# Side-chain swaps in an antibody against acyl dehydratase

The target was an acyl dehydratase from Thermomonosporaceae: MSGAPPVEGFTVTPGPVQLFAFSAATWNPHRVHYDADYCREVEDYPGVVVPGPLQGSWLLELAEAWARRAGLRVESIEYRNVRPAFCGAELAVGGRVVQGPPEASLELWVASPDGERHCVAAAHARPPG

Starting antibody Fv, with heavy (HC) and light (LC) chains each numbered sequentially: VH: EVQLVESGGGLVQPGGSLRLSCAASGFTFSSSDMHWVRQAPGKGLEWVAYILPGFGSTYYADSVKGRFTISADTSKNTAYLQMNSLRAEDTAVYYCARNEGIGYVTRDYFDYWGQGTLVTVSS VL: DIQMTQSPSSLSASVGDRVTITCRASQSVYKLLAWYQQKPGKAPKLLIYSTSNLESGVPSRFSGSRSGTDFTLTISSLQPEDFATYYCQQKFYSSLTFGQGTKVEIK

This is the structural model for those sequences.
């Protein structure tokens, strides 16, 4: 153990209204993020694709909650979408401590219940000030 | 210019160990995913493992899980494949291959491959 | 693991022929399928990504298409340099898989 608290994950199940509102608020007009019929008929997806930046925001939320418990502040986060995730899927937002304080780093992910990851992130945290 | 150069192949006895290296240049190593793909003599391609060097995430084919470990050293722009408990069926040419990350999205194909390094597992 | 089944495993064709190779996924991989060409003694070379997009520098005689879980690579008019082995590969699941390959030989 690095002496840091564990990452306390959470679950999300994004709905169609949330995905539409997120796409509108972030100026992400990509049709796969708000048009279920387009996704099914043109892309042959089972539903709308969860935006990468939304998944990034969940990972940032997780990193910030962890940093508060560890007495640190998040300095940076980078994320990468590795596989599409779909509206209505139950997703786990989780992570682990890679390097503990004083300069901590986290590996974070958004995954399906079977463990398949959709988005990954690396976060770095430092002492305040 | 993107280049991937594998090294570390050779002859090893069953149960032995070998470490392969893939030296990368010409791109931002930490923004790409690095894969190992193998090809037994006269056979098809088999994906082995990959790592996301900037994120630390690793994945393995079932056939090698528990015996092989993929790792990366971003300061050296090099991916590694540590192969333990080697078996005759691990005999193959081992390629490293790049899967480019663009922005926050990973591409879904291997756009650059190394030349391959031969691993022979034989008594 | 998802299985990628290519057919045929080999074929013989003449220069100028239209060649069709198929790849069936055991479950949906959506559009996340690539085609590679491999010549003897060489590393594979990307031809097509995301089902139907040609990689830069790949001749327009190559095309890719999909119907459900069935994917097709077509060479509209076979050239001497196209005699090679072709592989499909899915990238939707983290346990990446290739088809077993299709060898295209001169008739």
């Amino acid at each position: 153990m690095s002496g840091a608290p564990p990452v306390e994950g959470f679950t999300v199940t994004p709905g169609p209204v949330q995905l539409f509102a997120f796409s509108a608020a972030t100026w992400n007009p990509h049709r796969v993020h708000y048009d279920a019929d387009y996704c099914r008929e043109v892309e042959d997806y089972p539903g709308v694709v969860v935006p990468g930046p939304l998944q990034g925001s969940w990972l940032l939320e997780l990193a910030e909650a962890w940093a508060r418990r560890a007495g640190l502040r998040v300095e940076s986060i980078e994320y990468r979408n590795v596989r599409p995730a779909f509206c209505g899927a139950e997703l786990a937002v989780g992570g682990r401590v890679v390097q503990g304080p004083p300069e901590a780093s986290l590996e974070l992910w958004v995954a399906s219940p079977d463990g398949e990851r959709h988005c990954v992130a690396a976060a770095h945290a430092r002492p305040p000030g | 210019e993107v280049q991937l150069v594998e090294s570390g192949g050779g002859l090893v006895q069953p149960g032995g160990s070998l470490r392969l290296s893939c030296a990368a240049s010409g791109f931002t190593f930490s923004s790409s995913d690095m894969h190992w793909v193998r090809q037994a003599p006269g056979k098809g391609l088999e994906w082995v493992a990959y790592i996301l060097p900037g994120f630390g995430s690793t994945y393995y084919a079932d056939s090698v899980k528990g015996r092989f470990t993929i790792s990366a050293d971003t300061s050296k722009n090099t991916a590694y494949l540590q192969m333990n408990s080697l078996r005759a069926e691990d005999t193959a040419v081992y390629y490293c291959a790049r899967n480019e990350g663009i922005g926050y999205v990973t591409r879904d194909y291997f756009d650059y491959w190394g030349q391959g390094t031969l691993v022979t597992v034989s008594s | 693991d998802i299985q990628m089944t290519q057919s045929p495993s080999s074929l013989s064709a003449s220069v100028g022929d239209r060649v069709t190779i198929t790849c069936r996924a055991s479950q949906s991989v959506y559009k996340l399928l690539a085609w590679y060409q491999q010549k003897p003694g060489k590393a594979p070379k990307l031809l097509i990504y995301s089902t139907s997009n040609l990689e830069s520098g790949v001749p327009s005689r190559f095309s890719g298409s999909r119907s459900g879980t069935d994917f097709t690579l077509t060479i509209s008019s076979l050239q001497p340099e196209d005699f090679a082995t072709y592989y499909c590969q899915q990238k939707f699941y983290s346990s990446l898989t290739f088809g077993q390959g299709t060898k295209v030989e001169i008739k």

Every structure and binding outcome here was predicted by computation, not measured.

## Step 1: HC serine 57 to tyrosine

All told, this variant was predicted to bind more weakly than the starting design, which remained the incumbent. In CDR-H2, HC Ser57 had hydrogen-bonded to target Glu107 and Arg117. The variant could not be placed reliably, perhaps because a rigid ring crowded this polar spot.

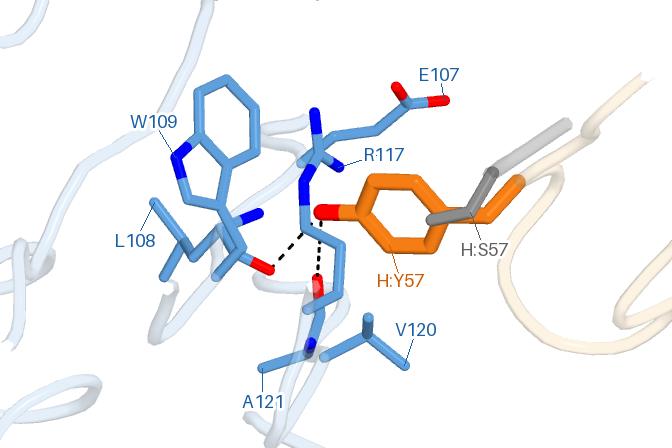
HC serine 57 (gray) to tyrosine (orange), with target residues including Glu107 and Arg117 in blue. These views use one predicted model apiece and draw its polar contacts as dashes; the text follows the consensus of the predictions, so the two can differ.

## Step 2: HC aspartate 33 to threonine, LC leucine 32 to arginine

With these swaps introduced, predicted binding weakened sharply. HC Asp33 in CDR-H1 had formed a salt bridge with target Arg80, and LC Leu32 in CDR-L1 had rested on target Pro84. No dependable pose emerged. Losing the acid or putting charge against the proline could each have been responsible.

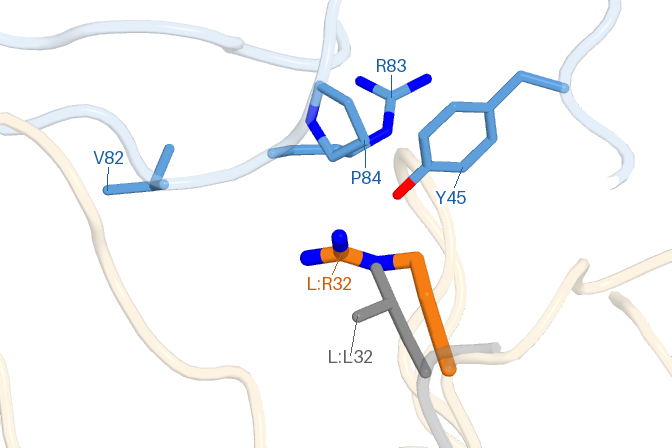
LC leucine 32 to arginine, overlaid on the earlier pose, with target Tyr45, Arg83 and Pro84.

## Step 3: HC leucine 52 to valine

Modeling suggested that the binder lost affinity with this swap. HC Leu52 in CDR-H2 had only grazed target Val82 and Val120, yet shortening it left the docking uncertain. Such faint contacts did not explain the loss.

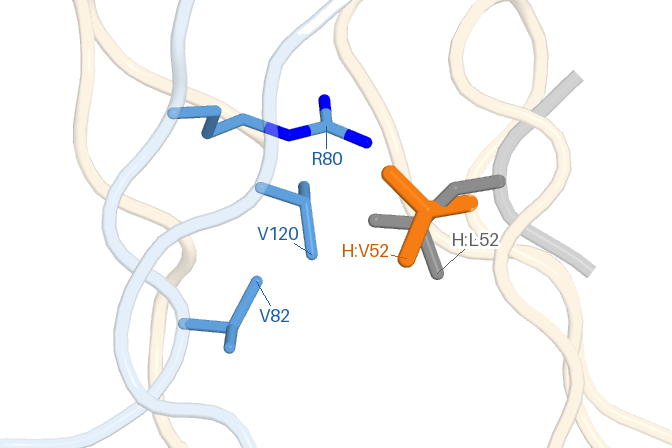
HC leucine 52 to valine, with target Arg80, Val82 and Val120.

## Step 4: HC serine 31 to aspartate, LC tyrosine 93 to lysine

This variant was predicted to bind more strongly and became the incumbent. HC Asp31 kept serine's backbone hydrogen bond to target Arg80. In CDR-L3, LC Tyr93 had merely brushed target Glu116, whereas lysine lay against it and formed a salt bridge with target Asp114. A positive charge plausibly suited this acidic loop, though neither swap was tested alone.

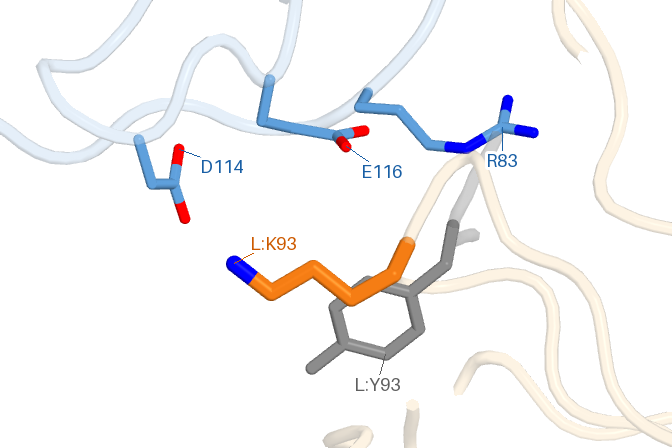
LC tyrosine 93 to lysine, with target Arg83, Asp114 and Glu116.

## Step 5: HC glycine 101 to alanine, HC threonine 106 to serine

Overall, these CDR-H3 swaps strengthened predicted binding, and both were carried forward. HC Ala101 packed against target Arg80, which glycine had hardly reached. HC Ser106 kept threonine's backbone pairing with target Asn81 and its contact with Val82, losing another bond to Asn81 but settling against Arg80.

HC Leu52 also closed onto that arginine, while HC Asp31 lost its bond to it. Snugger packing around Arg80 may have explained the pair's gain.

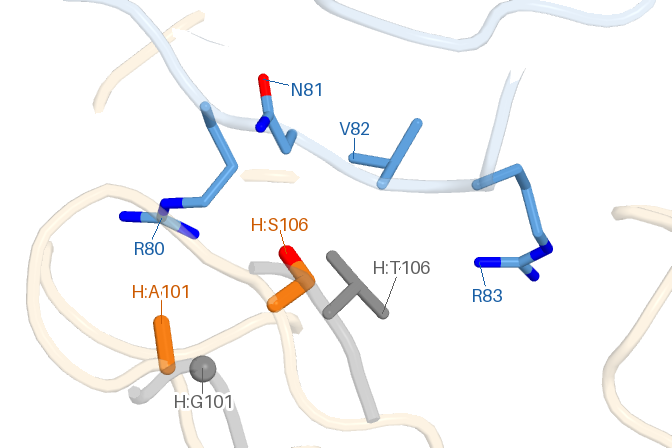
HC glycine 101 to alanine and threonine 106 to serine, with target Arg80, Asn81 and Val82.

## Step 6: HC serine 106 to threonine, LC serine 95 to proline

Once these swaps were made, modeled binding weakened, and the incumbent stayed. HC Thr106 retained the backbone pairing with target Asn81 but lost serine's packing on Arg80 and Val82. Neither residue at LC 95 touched the target consistently, though proline might have reshaped CDR-L3, so the cause remained open.

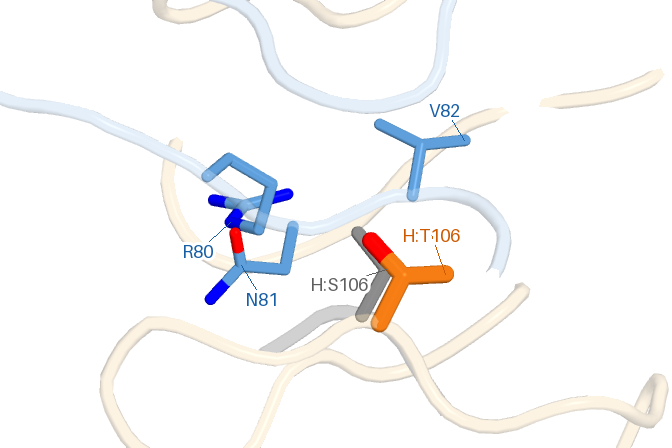
HC serine 106 to threonine, with target Arg80, Asn81 and Val82.

## Step 7: HC leucine 52 to phenylalanine, LC serine 94 to tyrosine

Modeling suggested a large loss of affinity. HC Leu52 had leaned on target Arg80, and LC Ser94 had hydrogen-bonded to target Glu116 through both backbone and side chain. The variant had no trustworthy pose, and either ring may have been too bulky.

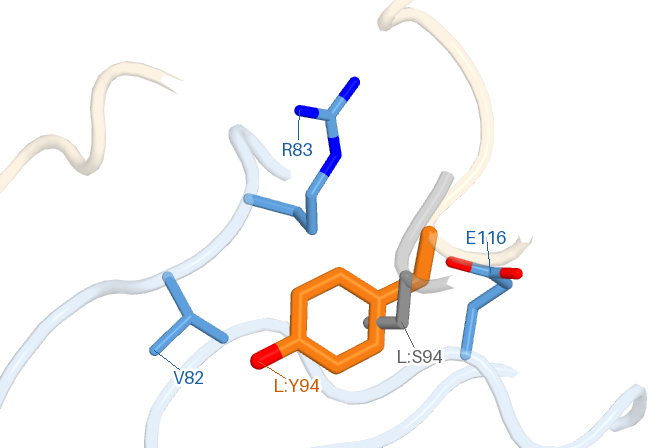
LC serine 94 to tyrosine, with target Val82, Arg83 and Glu116.

## Step 8: HC serine 57 to glutamate

This variant was expected to bind about as strongly as the incumbent and was not kept. HC Glu57 traded serine's hydrogen bond to target Glu107 for a salt bridge with Arg117 and packing on Arg117 and Val120. The flexible side chain apparently fitted where tyrosine had not, but the new salt bridge brought no net gain.

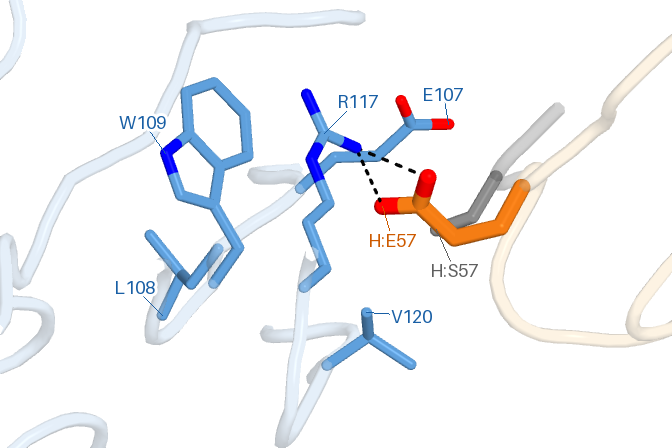
HC serine 57 to glutamate, with target Glu107, Arg117 and Val120.

## Step 9: HC serine 57 to glutamine, HC tyrosine 104 to glycine

On balance, this pair left predicted binding about the same and was set aside. HC Gln57 exchanged the bond to target Glu107 for bonds to Arg117 and the Leu108 backbone, and touched Val120. In CDR-H3, HC Gly104 lost the ring's packing on target Pro53, Tyr79 and Asn81 but kept the backbone pairing with Asn81. Either the ring mattered little or glutamine compensated.

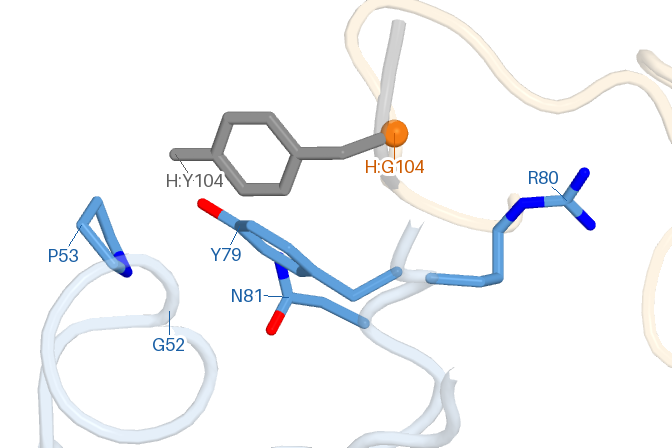
HC tyrosine 104 to glycine, with target Pro53, Tyr79 and Asn81.

## Step 10: HC glycine 56 to aspartate, LC lysine 31 to valine

With these swaps in place, computed binding stayed about level, and the incumbent remained. HC Gly56 had skimmed target Glu107, and LC Lys31 had formed a salt bridge with target Glu43. Neither replacement made a lasting contact, and HC Ser57 lost its bond to Glu107. These interactions seemed dispensable, perhaps because water competed for them.

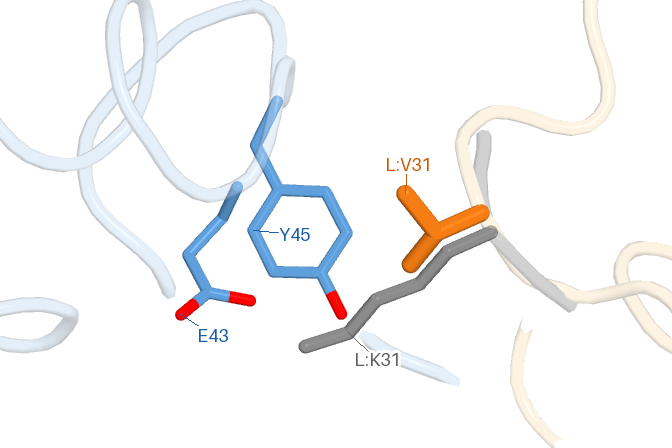
LC lysine 31 to valine, with target Glu43 and Tyr45.

## Step 11: HC serine 30 to aspartate, HC tyrosine 104 to alanine

Modeling suggested that the binder retained its affinity, so neither swap was adopted. HC Asp30 preserved serine's backbone bond to target Arg80. HC Ala104 no longer reached target Pro53, but still touched Tyr79 and paired with the Asn81 backbone. As with glycine, the main chain appeared to matter more than the ring.

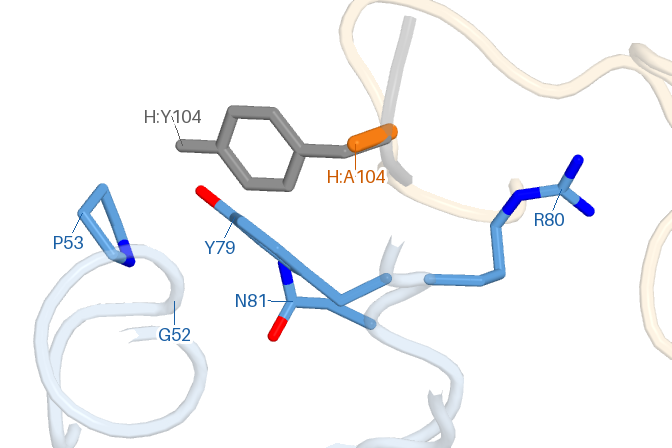
HC tyrosine 104 to alanine, with target Pro53, Tyr79 and Asn81.

## Step 12: LC serine 94 to lysine

This variant was predicted to bind less strongly than the incumbent. LC Lys94 kept the backbone bond to target Glu116 and lay against it, but lost serine's side-chain hydrogen bond and formed no salt bridge. A well-placed hydroxyl was apparently worth more than an opposite charge.

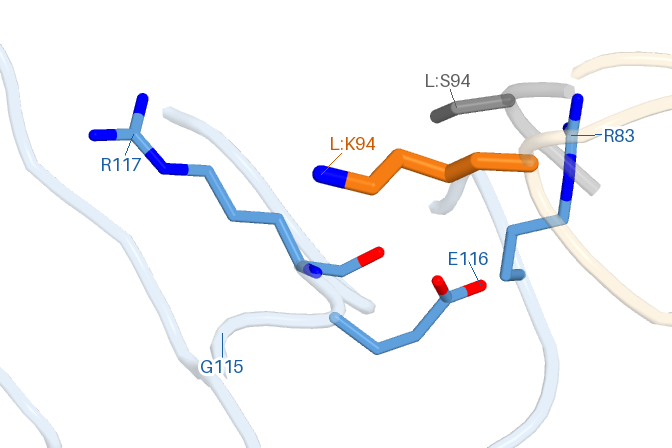
LC serine 94 to lysine, with target Arg83, Glu116 and Arg117.

## Step 13: LC leucine 32 to tyrosine

All told, this variant was predicted to bind no differently and was not retained. LC Tyr32 covered target Pro84 as leucine had and also reached Tyr45. The site seemed to have room for a ring without rewarding it.

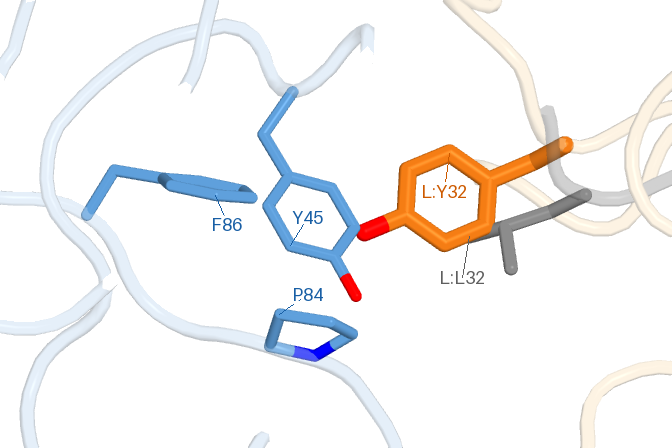
LC leucine 32 to tyrosine, with target Tyr45, Pro84 and Phe86.

## Step 14: HC aspartate 33 to tyrosine, HC serine 57 to tyrosine

When both swaps were introduced, predicted binding fell steeply. They removed the side chains that had bonded to target Arg80 and Glu107, respectively, and the model found no convincing arrangement. HC Tyr57 had already been unfavorable alone, and losing the HC Asp33 salt bridge probably added to the damage.

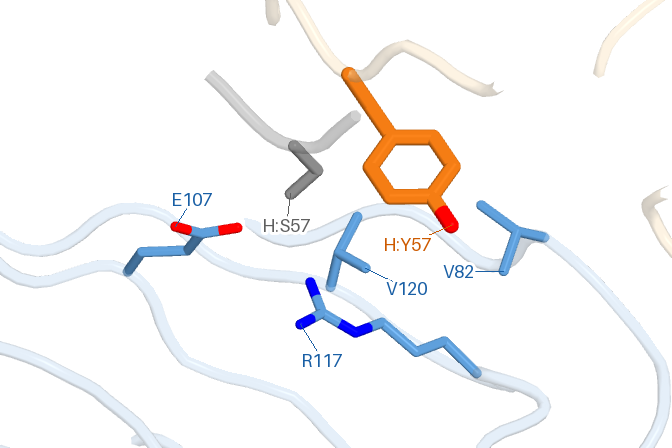
HC serine 57 to tyrosine, with target Glu107, Arg117 and Val120.

## Step 15: HC aspartate 31 to glutamate, LC serine 94 to aspartate

Modeling suggested that this pair cost affinity, and the incumbent stood. Either acid at HC 31 scarcely touched target Arg80. LC Asp94 gained a salt bridge with target Arg83 and a bond to the Arg117 backbone, but replaced serine's side-chain bond to Glu116 with a nearby like charge. That repulsion may have outweighed the gains.

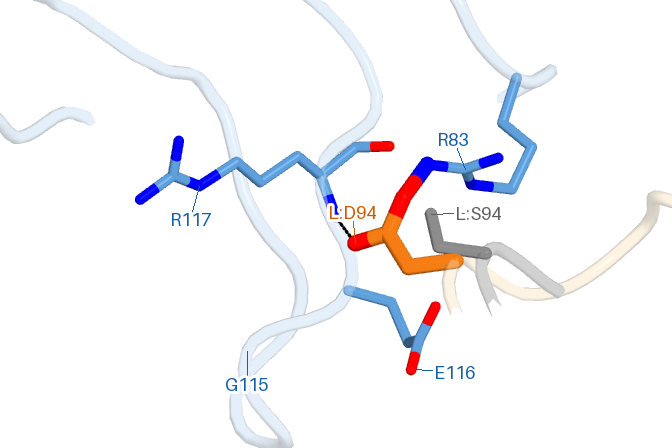
LC serine 94 to aspartate, with target Arg83, Glu116 and Arg117.

## Step 16: LC lysine 91 to glutamine

This variant was predicted to bind more strongly and replaced the incumbent. In CDR-L3, LC Lys91 had made a backbone hydrogen bond to target Arg83, which glutamine only grazed. Elsewhere, HC Ser57 gained packing on target Val120. The contacts did not clearly explain the gain, though removing a positive charge near Arg83 might have helped.

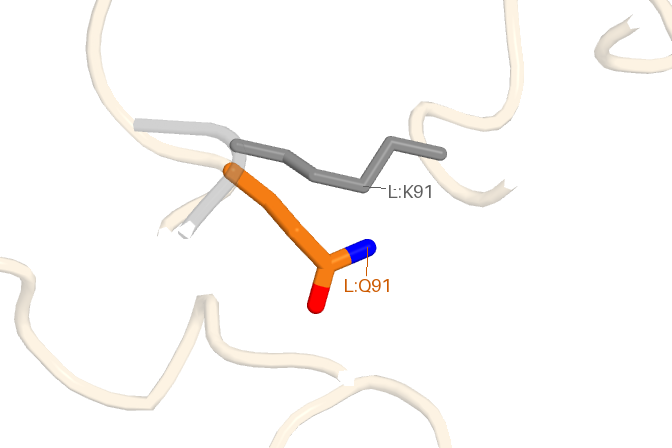
LC lysine 91 to glutamine, with no target residue close enough to be drawn.

## The resulting design

The best design came from step 16 and carried HC Asp31, Ala101 and Ser106 with LC Gln91 and Lys93. It was predicted to bind far more strongly than the start, with moderate confidence in its interface.

Final sequence: VH: EVQLVESGGGLVQPGGSLRLSCAASGFTFSDSDMHWVRQAPGKGLEWVAYILPGFGSTYYADSVKGRFTISADTSKNTAYLQMNSLRAEDTAVYYCARNEAIGYVSRDYFDYWGQGTLVTVSS VL: DIQMTQSPSSLSASVGDRVTITCRASQSVYKLLAWYQQKPGKAPKLLIYSTSNLESGVPSRFSGSRSGTDFTLTISSLQPEDFATYYCQQQFKSSLTFGQGTKVEIK

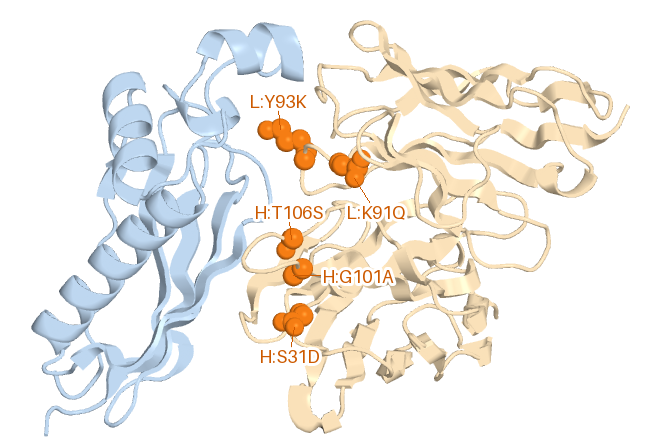
The final complex, with the target pale blue, the binder pale orange and the changed side chains as orange spheres.

## What this target wants

The predictions favored enclosing target Arg80, with an acid at HC 33, leucine at HC 52 and small side chains at HC 101 and 106. HC 104 and 106 paired with the backbone of target Asn81, and the ring at HC 104 appeared optional. HC Phe55, never varied, covered the target strands at Glu78 to Arg80 and Val120 to Ala122.

Around target Pro84 and Phe86, the models placed LC Tyr30 and Phe92, and accepted leucine or tyrosine at LC 32. At the target's acidic Asp114 and Glu116, they favored LC Lys93 beside LC Ser94. Near target Arg83, which paired with HC Asp108, they preferred neutral glutamine to lysine at LC 91.

The predictions argued against tyrosine at HC 57, where small or flexible polar residues fitted, and against replacing HC Asp33, HC Leu52 or LC Ser94, although several of those swaps were tested only in pairs. An added contact or salt bridge was not by itself enough to improve predicted binding.